Client: My target is an antitoxin Xre/MbcA/ParS toxin-binding domain-containing protein from an unclassified Acidovorax.

Its sequence, possibly a single domain, is: MNRHSESPENVPTPSHANADTKLDTAVTERTLLQRDLFLRAAEVFGSEGPMWMAKPHDLLNGKSPKEHATNEAGCSKVRQILNSIEYGGVV

My starting design is a 65-residue minibinder: DEEIDELIKTFIDMIKDDVNEEIAATLYSELKEEIKKNGGKITPKTIKKLIEKIFDIILKLLKKQ

Here is the predicted structure of the unmutated complex.
């Protein structure tokens, strides 16, 4: 059984945020995902969409949709909620 | 009127970490003008145009820097 202790080294992620680097790309991708969600919220709620995105929501463990939508998985969850409200209702 | 200002504030608050106060003030003015251009009505179409304008400006700023 060869369980060695974990490396004591911090493997720091290079923080080269001073150029058009991967960080700029990640911020751009997050921004595009959030734009899509705000557009969807506006389709579902109209003028209330932006406020809905900013208010805490029980399905998101008390976070707002905006706060939850920091990555693709979080954005997918918010999108699922919006779709459920728009399409999953009584027809 | 007050609902329009609150709506614009909500949009700007969402992105304040990505922009400075001068850019935020510019966005506020441009968003208010976009609503005025659509007859001062808060419709789903107007909301979508506001969202597109906000994010277009943010993306342009990211490309410049």
């Amino acid at each position: 059984m060869n369980r060695h202790s974990e490396s004591p080294e911090n493997v720091p992620t290079p923080s080269h945020a001073n150029a058009d680097t991967k960080l700029d790309t990640a911020v751009t991708e997050r921004t595009l995902l959030q734009r899509d969600l705000f557009l969807r919220a506006a389709e579902v709620f109209g003028s209330e969409g932006p406020m809905w995105m900013a208010k805490p929501h029980d399905l998101l463990n008390g976070k707002s949709p905006k706060e939850h939508a920091t990555n693709e998985a979080g954005c997918s969850k918010v999108r699922q909620i919006l779709n459920s409200i728009e399409y999953g209702g009584v027809v | 009127d007050e609902e329009i200002d609150e709506l614009i504030k909500t949009f700007i608050d969402m992105i304040k970490d990505d922009v400075n106060e001068e850019i935020a003030a510019t966005l506020y003015s441009e968003l208010k003008e976009e609503i005025k251009k659509n007859g001062g009505k808060i419709t789903p179409k107007t909301i979508k145009k506001l969202i597109e304008k906000i994010f277009d400006i943010i993306l342009k700023l990211l490309k410049k820097q």

How does it sit?

Consultant: All the structures and binding outcomes here come from computation, not measurement. The binder's third helix lies along a target helix: I51 meets target F38 and L39, F55 covers target T31, Q34, R35 and F38, and L59 and L62 reach the end near target V27. Binder K48 forms a salt bridge with target E43. From the binder's first helix, T10, F11 and M14 add contacts around target F38, P50 and M51.

Client: Round 1 is I47→T, in the binder's third helix. What happens?

Consultant: Predicted affinity rises, and T47 is carried forward. Like isoleucine, threonine rests against target A42, S47 and P50. Elsewhere, binder T10 gains target A54 and K66, binder M14 gains target Q34, and binder F11 leaves target P50. A smaller, more polar residue may suit this spot beside a target loop and let the first helix settle differently.

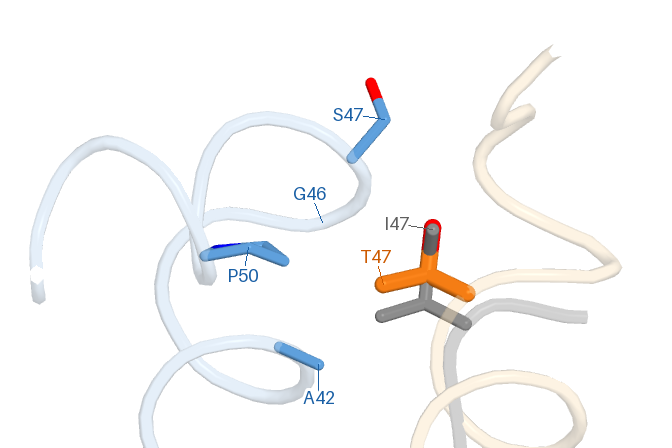
Binder I47→T beside target A42, G46, S47 and P50, with the old side chain gray, the new one orange and target residues blue. These views use one predicted model apiece and draw its polar contacts as dashes; the discussion ignores those that don't recur across predictions.

Client: What about A25→E in the binder's second helix?

Consultant: Predicted binding is essentially unchanged, so A25 stays. Neither residue makes lasting contact with the target, which probably leaves the added charge with little to act on.

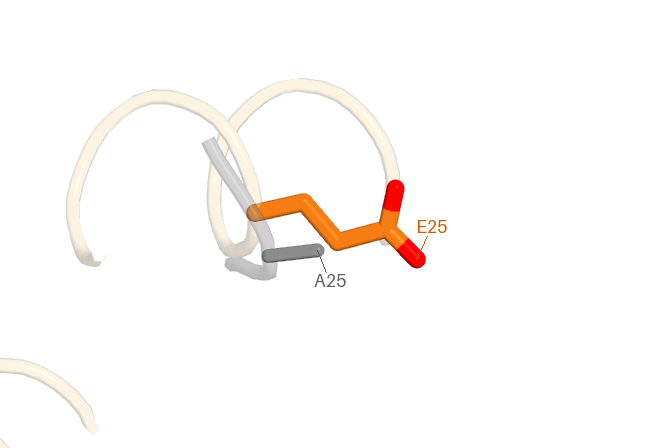
Binder A25→E, with no target residue near enough to draw.

Client: And D13→N in its first helix?

Consultant: Computed binding goes down, and D13 is retained. Aspartate forms a salt bridge with target K66, whereas the similarly sized but neutral asparagine finds no stable partner. Binder M14 gains a backbone hydrogen bond to that lysine, but binder T10 loses target A54 and K66. The charge pair may help position this helix.

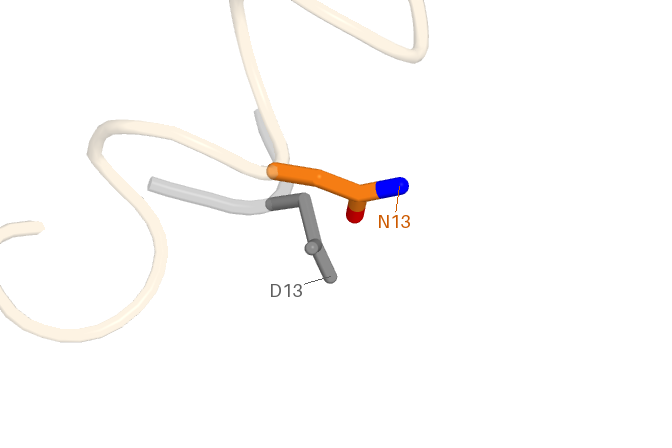
Binder D13→N, with the old binder overlaid on the new pose and no target residue close enough to show.

Client: Round 4 combines T10→L and I51→W. How does it compare?

Consultant: It scores below the best design so far, and both are dropped. Binder position 10 trades target F38, A54 and K66 for M51. At binder position 51, tryptophan keeps target F38 but exchanges L39 for P50. The large ring may fit poorly where isoleucine sits, though either substitution could be responsible.

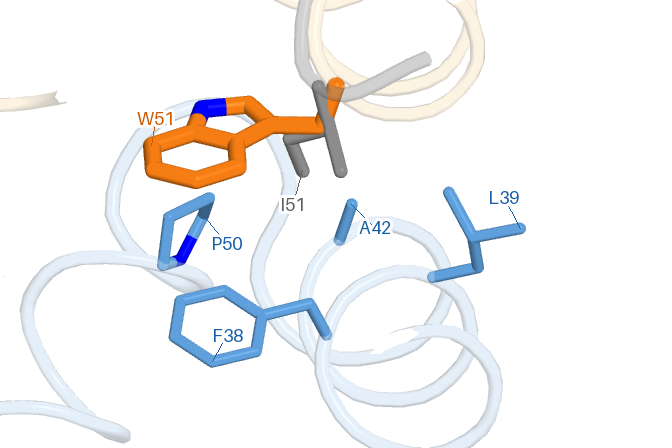
Binder I51→W among target F38, L39, A42 and P50.

Client: What do P44→A and E52→K do together?

Consultant: Predicted affinity stays about level, so neither is adopted. In a binder loop, P44 rests on target S47, while alanine only grazes G46 and S47. Binder position 52 touches target L39 with either charge, suggesting that this contact uses the hydrocarbon stretch common to glutamate and lysine.

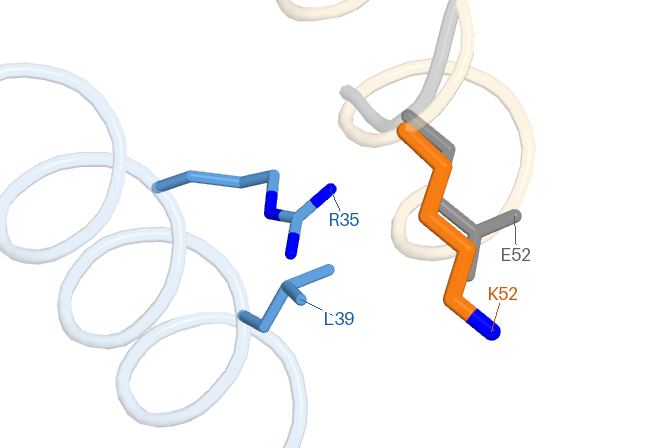
Binder E52→K near target R35 and L39.

Client: Round 6 brings E2→M and T10→M. What is the result?

Consultant: Predicted binding is improved, and both join the best design so far. Binder M10 keeps threonine's contacts with target F38, A54 and K66 and also reaches P50. A long, flexible, nonpolar side chain plausibly fills this patch better. Binder position 2 has no persistent contact before or after, so M10 is the likelier cause, but the pair does not separate them.

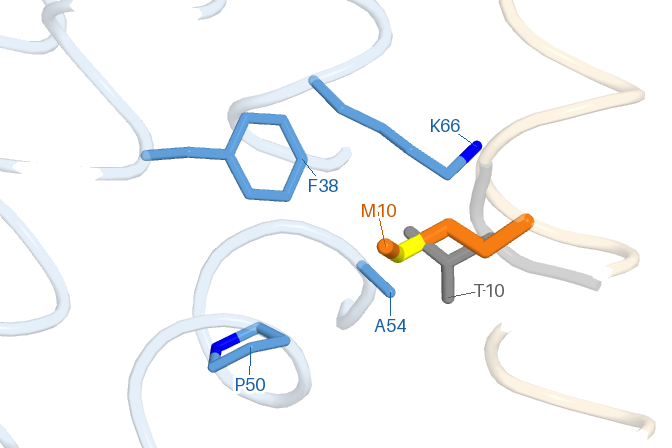
Binder T10→M with target F38, P50, A54 and K66.

Client: How does L7→Y fare in the binder's first helix?

Consultant: It is predicted to weaken binding, so L7 stays. Leucine lies against target P50; tyrosine instead meets target S47 and hydrogen-bonds to its backbone. Meanwhile, binder M10 loses target F38, A54 and K66 and picks up M51. The new hydrogen bond apparently does not repay the disturbed nonpolar packing.

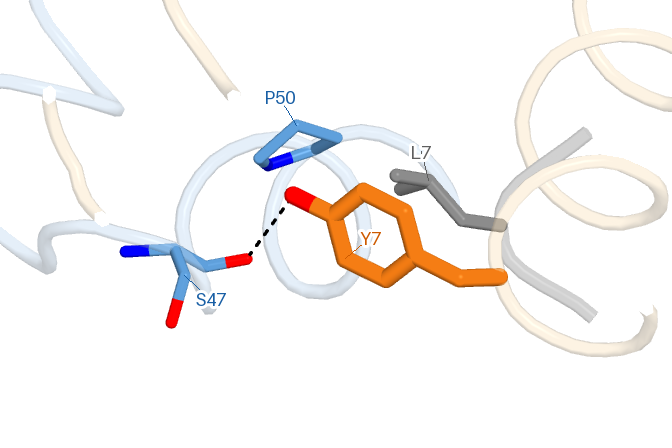
Binder L7→Y near target S47 and P50, with the old binder overlaid on the new pose.

Client: What comes of M14→A with I51→Y in round 8?

Consultant: Predicted affinity falls sharply, and neither is kept. Binder M14 spans target Q34, F38 and K66, while the short alanine meets F38 and P50. Tyrosine at binder position 51, like tryptophan earlier, gives up target L39 for P50. Shrinking one side chain and enlarging another around target F38 may spoil the fit, but their separate effects are unknown.

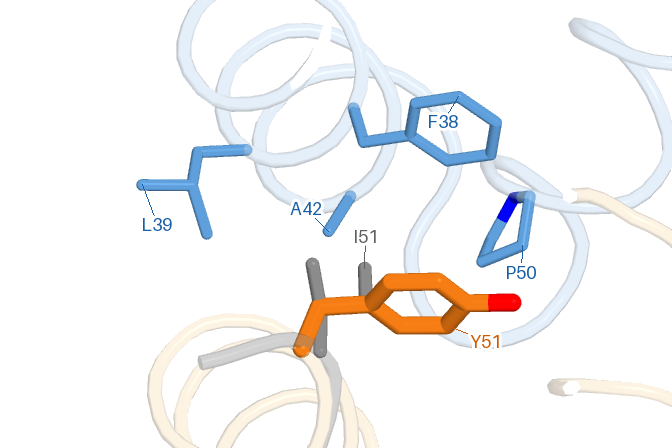
Binder I51→Y among target F38, L39, A42 and P50.

Client: And M14→F together with L27→I?

Consultant: Predicted binding is reduced, so the pair is set aside. Phenylalanine at binder position 14 touches target Q34, F38 and K66, just as methionine does. Position 27, in the binder's second helix, stays out of the interface. These contacts do not explain the decline.

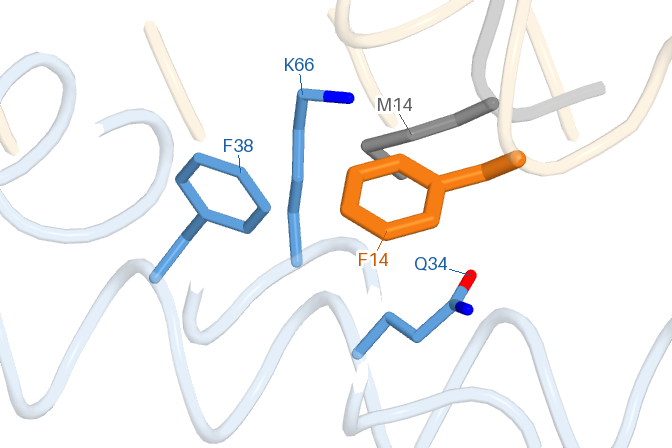
Binder M14→F beside target Q34, F38 and K66.

Client: What does M14→F do alone in round 10?

Consultant: Computed binding goes down here too, and M14 remains. The decline therefore does not require L27→I. The ring again meets target Q34, F38 and K66, while the distant binder L62 loses target T31. Methionine's flexibility may allow a closer fit than a rigid ring can make with the same neighbors.

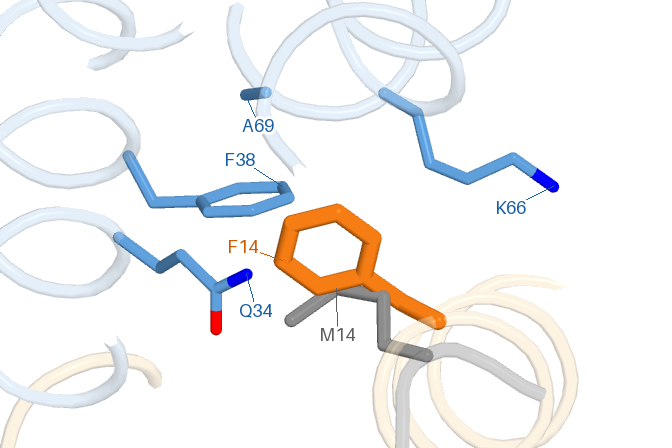
Binder M14→F with target Q34, F38, K66 and A69.

Client: How about F11→L and I15→V, both in the binder's first helix?

Consultant: The variant scores below the best design so far and is not kept. Binder position 11 moves from target F38 to P50, and position 15 goes from no regular contact to brushing target K66. Binder M10 also loses target F38 and K66. Poorer coverage of that aromatic residue is a plausible cause, though neither substitution is isolated.

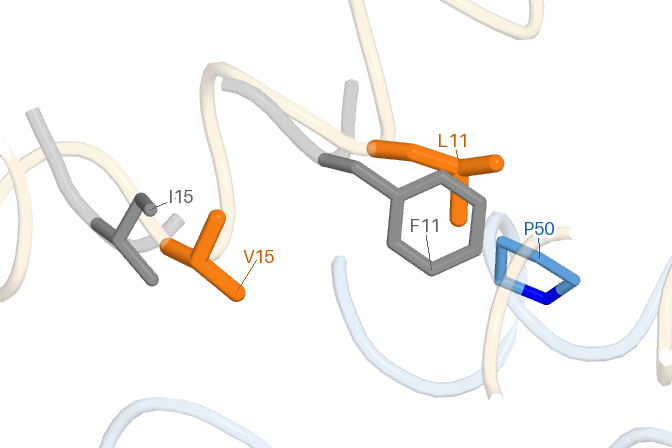
Binder F11→L and I15→V with target P50, the old binder overlaid on the new pose.

Client: Round 12 pairs M2→F with I58→Q. Where does that land?

Consultant: Predicted affinity falls, so both are discarded. Binder position 2 still has no settled partner. In the binder's third helix, glutamine lies against target T31, which I58 only skims. However, binder M10, M14 and D18 lose target K66, Q34 and V27, respectively, and those losses may outweigh the local gain.

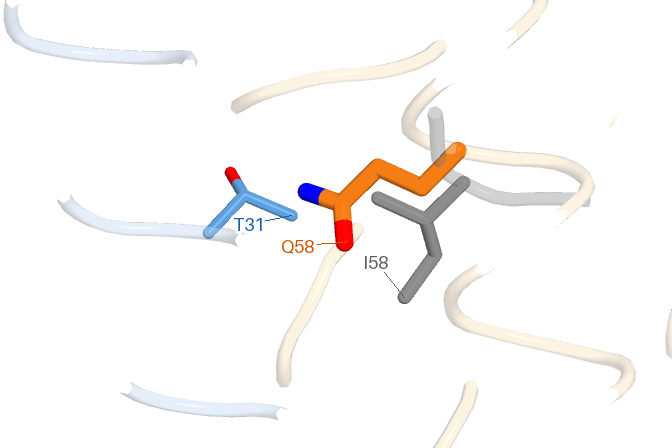
Binder I58→Q next to target T31.

Client: What happens with D1→S and K48→I?

Consultant: The pair is predicted to strengthen binding, and both are carried forward. Binder S1 lightly touches target E48 and M51, where aspartate has no consistent contact. Binder I48 gives up lysine's salt bridge to target E43 and only grazes L39, A42 and E43. The contacts offer no clear explanation. Removing a negative charge near target E48 could help, as could a nonpolar residue near target L39, but neither can be credited alone.

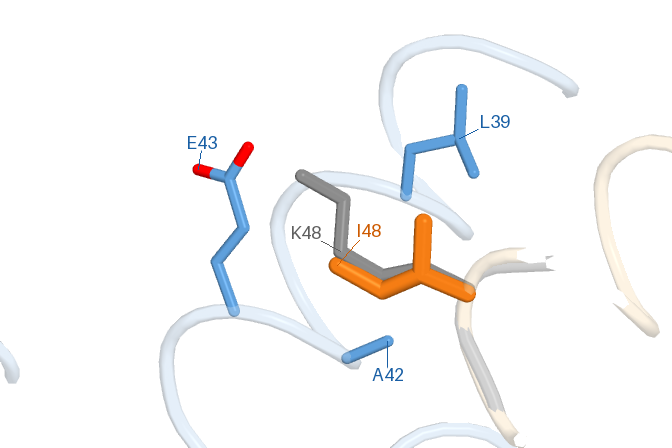
Binder K48→I near target L39, A42 and E43.

Client: On that design, what do M14→F and P44→A give?

Consultant: Computed binding goes down steeply, and neither is adopted. Binder F14 holds target F38 and K66 but loses Q34. In the binder loop, position 44 shifts from target S47 to G46, and binder I42 also loses target S47. Both regions change, although the earlier rounds make phenylalanine the stronger suspect.

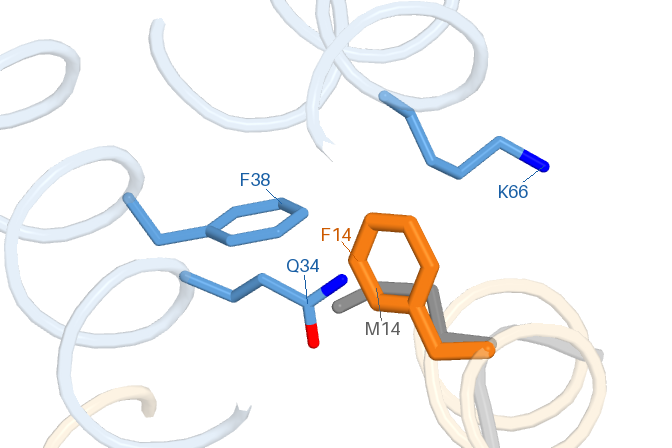
Binder M14→F alongside target Q34, F38 and K66.

Client: Round 15 is I35→V in the binder's second helix. What is the prediction?

Consultant: Predicted binding is about the same, and I35 stays. Neither side chain engages the target, so trimming a carbon here seems tolerated. Binder M2 picks up target P50 without evident benefit.

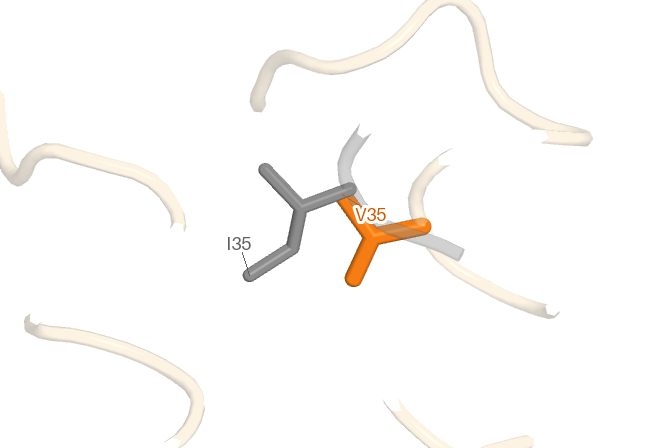
Binder I35→V, with no target residue within drawing range.

Client: What about combining F11→L and I51→Y?

Consultant: That scores far below the best design so far, so both are dropped. Binder L11 preserves the contact with target F38, but binder Y51 leaves target F38 and L39 for A42 and P50. Binder T47 also loses target G46 and S47. Every aromatic tried at position 51 loses target L39, which suggests a poor fit, although each comes with another substitution.

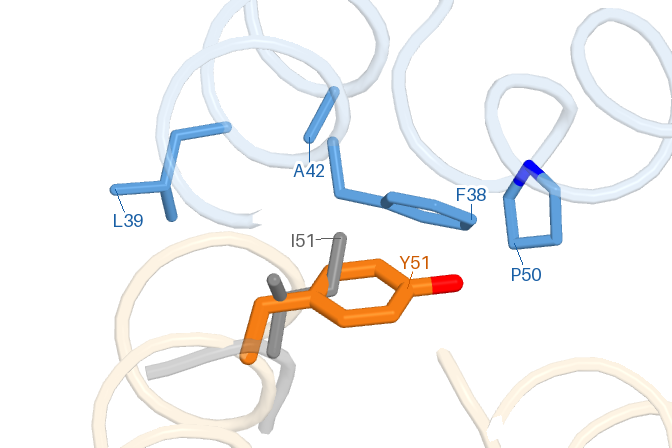
Binder I51→Y with target F38, L39, A42 and P50.

Client: And M14→F alone, now that the binder carries S1 and I48?

Consultant: Predicted binding is greatly reduced, and methionine stays. This time the ring keeps target Q34 and K66 but loses F38. A large decline thus occurs without P44→A. Because the lost contacts vary among the phenylalanine variants, a general mismatch of shape seems likelier than any single missing interaction.

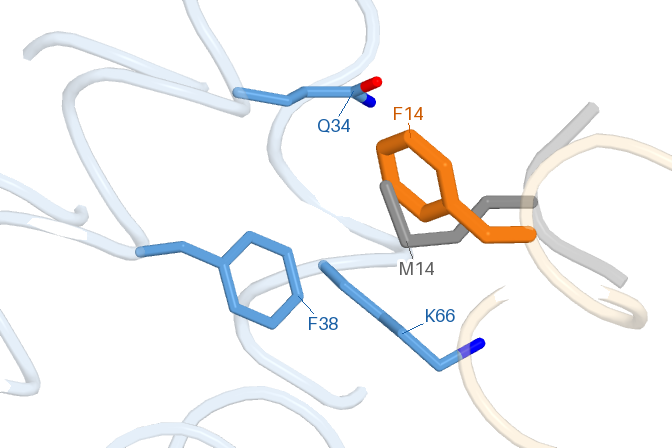
Binder M14→F near target Q34, F38 and K66.

Client: Which design comes out best overall?

Consultant: The one from round 13, carrying D1→S, E2→M, T10→M, I47→T and K48→I. Its predicted binding is far above that of the starting design, and its interface is modelled with confidence.

Its sequence is: SMEIDELIKMFIDMIKDDVNEEIAATLYSELKEEIKKNGGKITPKTTIKLIEKIFDIILKLLKKQ

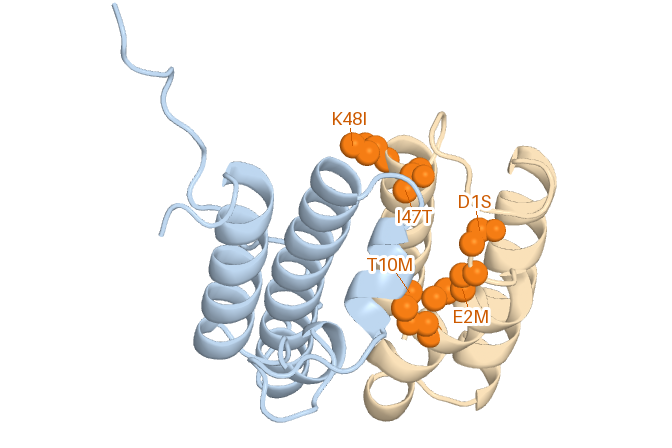
The whole final complex, with the target pale blue, the binder pale orange and side chains that differ from the start as orange spheres.

Client: So what does this target want from a binder?

Consultant: The predictions favor a nonpolar cluster around target F38: flexible methionines at binder positions 10 and 14, phenylalanines at 11 and 55, and a compact, branched isoleucine at 51 that also reaches target L39. On one side, binder L7 and I42 cover target P50, and the small, polar T47 sits against target G46 and S47. On the other, binder L59 and L62 meet target T31, and binder D18 forms a salt bridge with target R30. The case for binder D18, I42, F55, L59 and L62 rests on modelled contacts alone.

The predictions also favor keeping aspartate at binder position 13, whereas the salt bridge to target E43 appears dispensable. They disfavor phenylalanine at binder position 14, tyrosine at 7 and, on the evidence of paired substitutions, aromatics at 51 and leucine at 11. Around target F38, they favor side chains that fit the surface over ones that simply add bulk.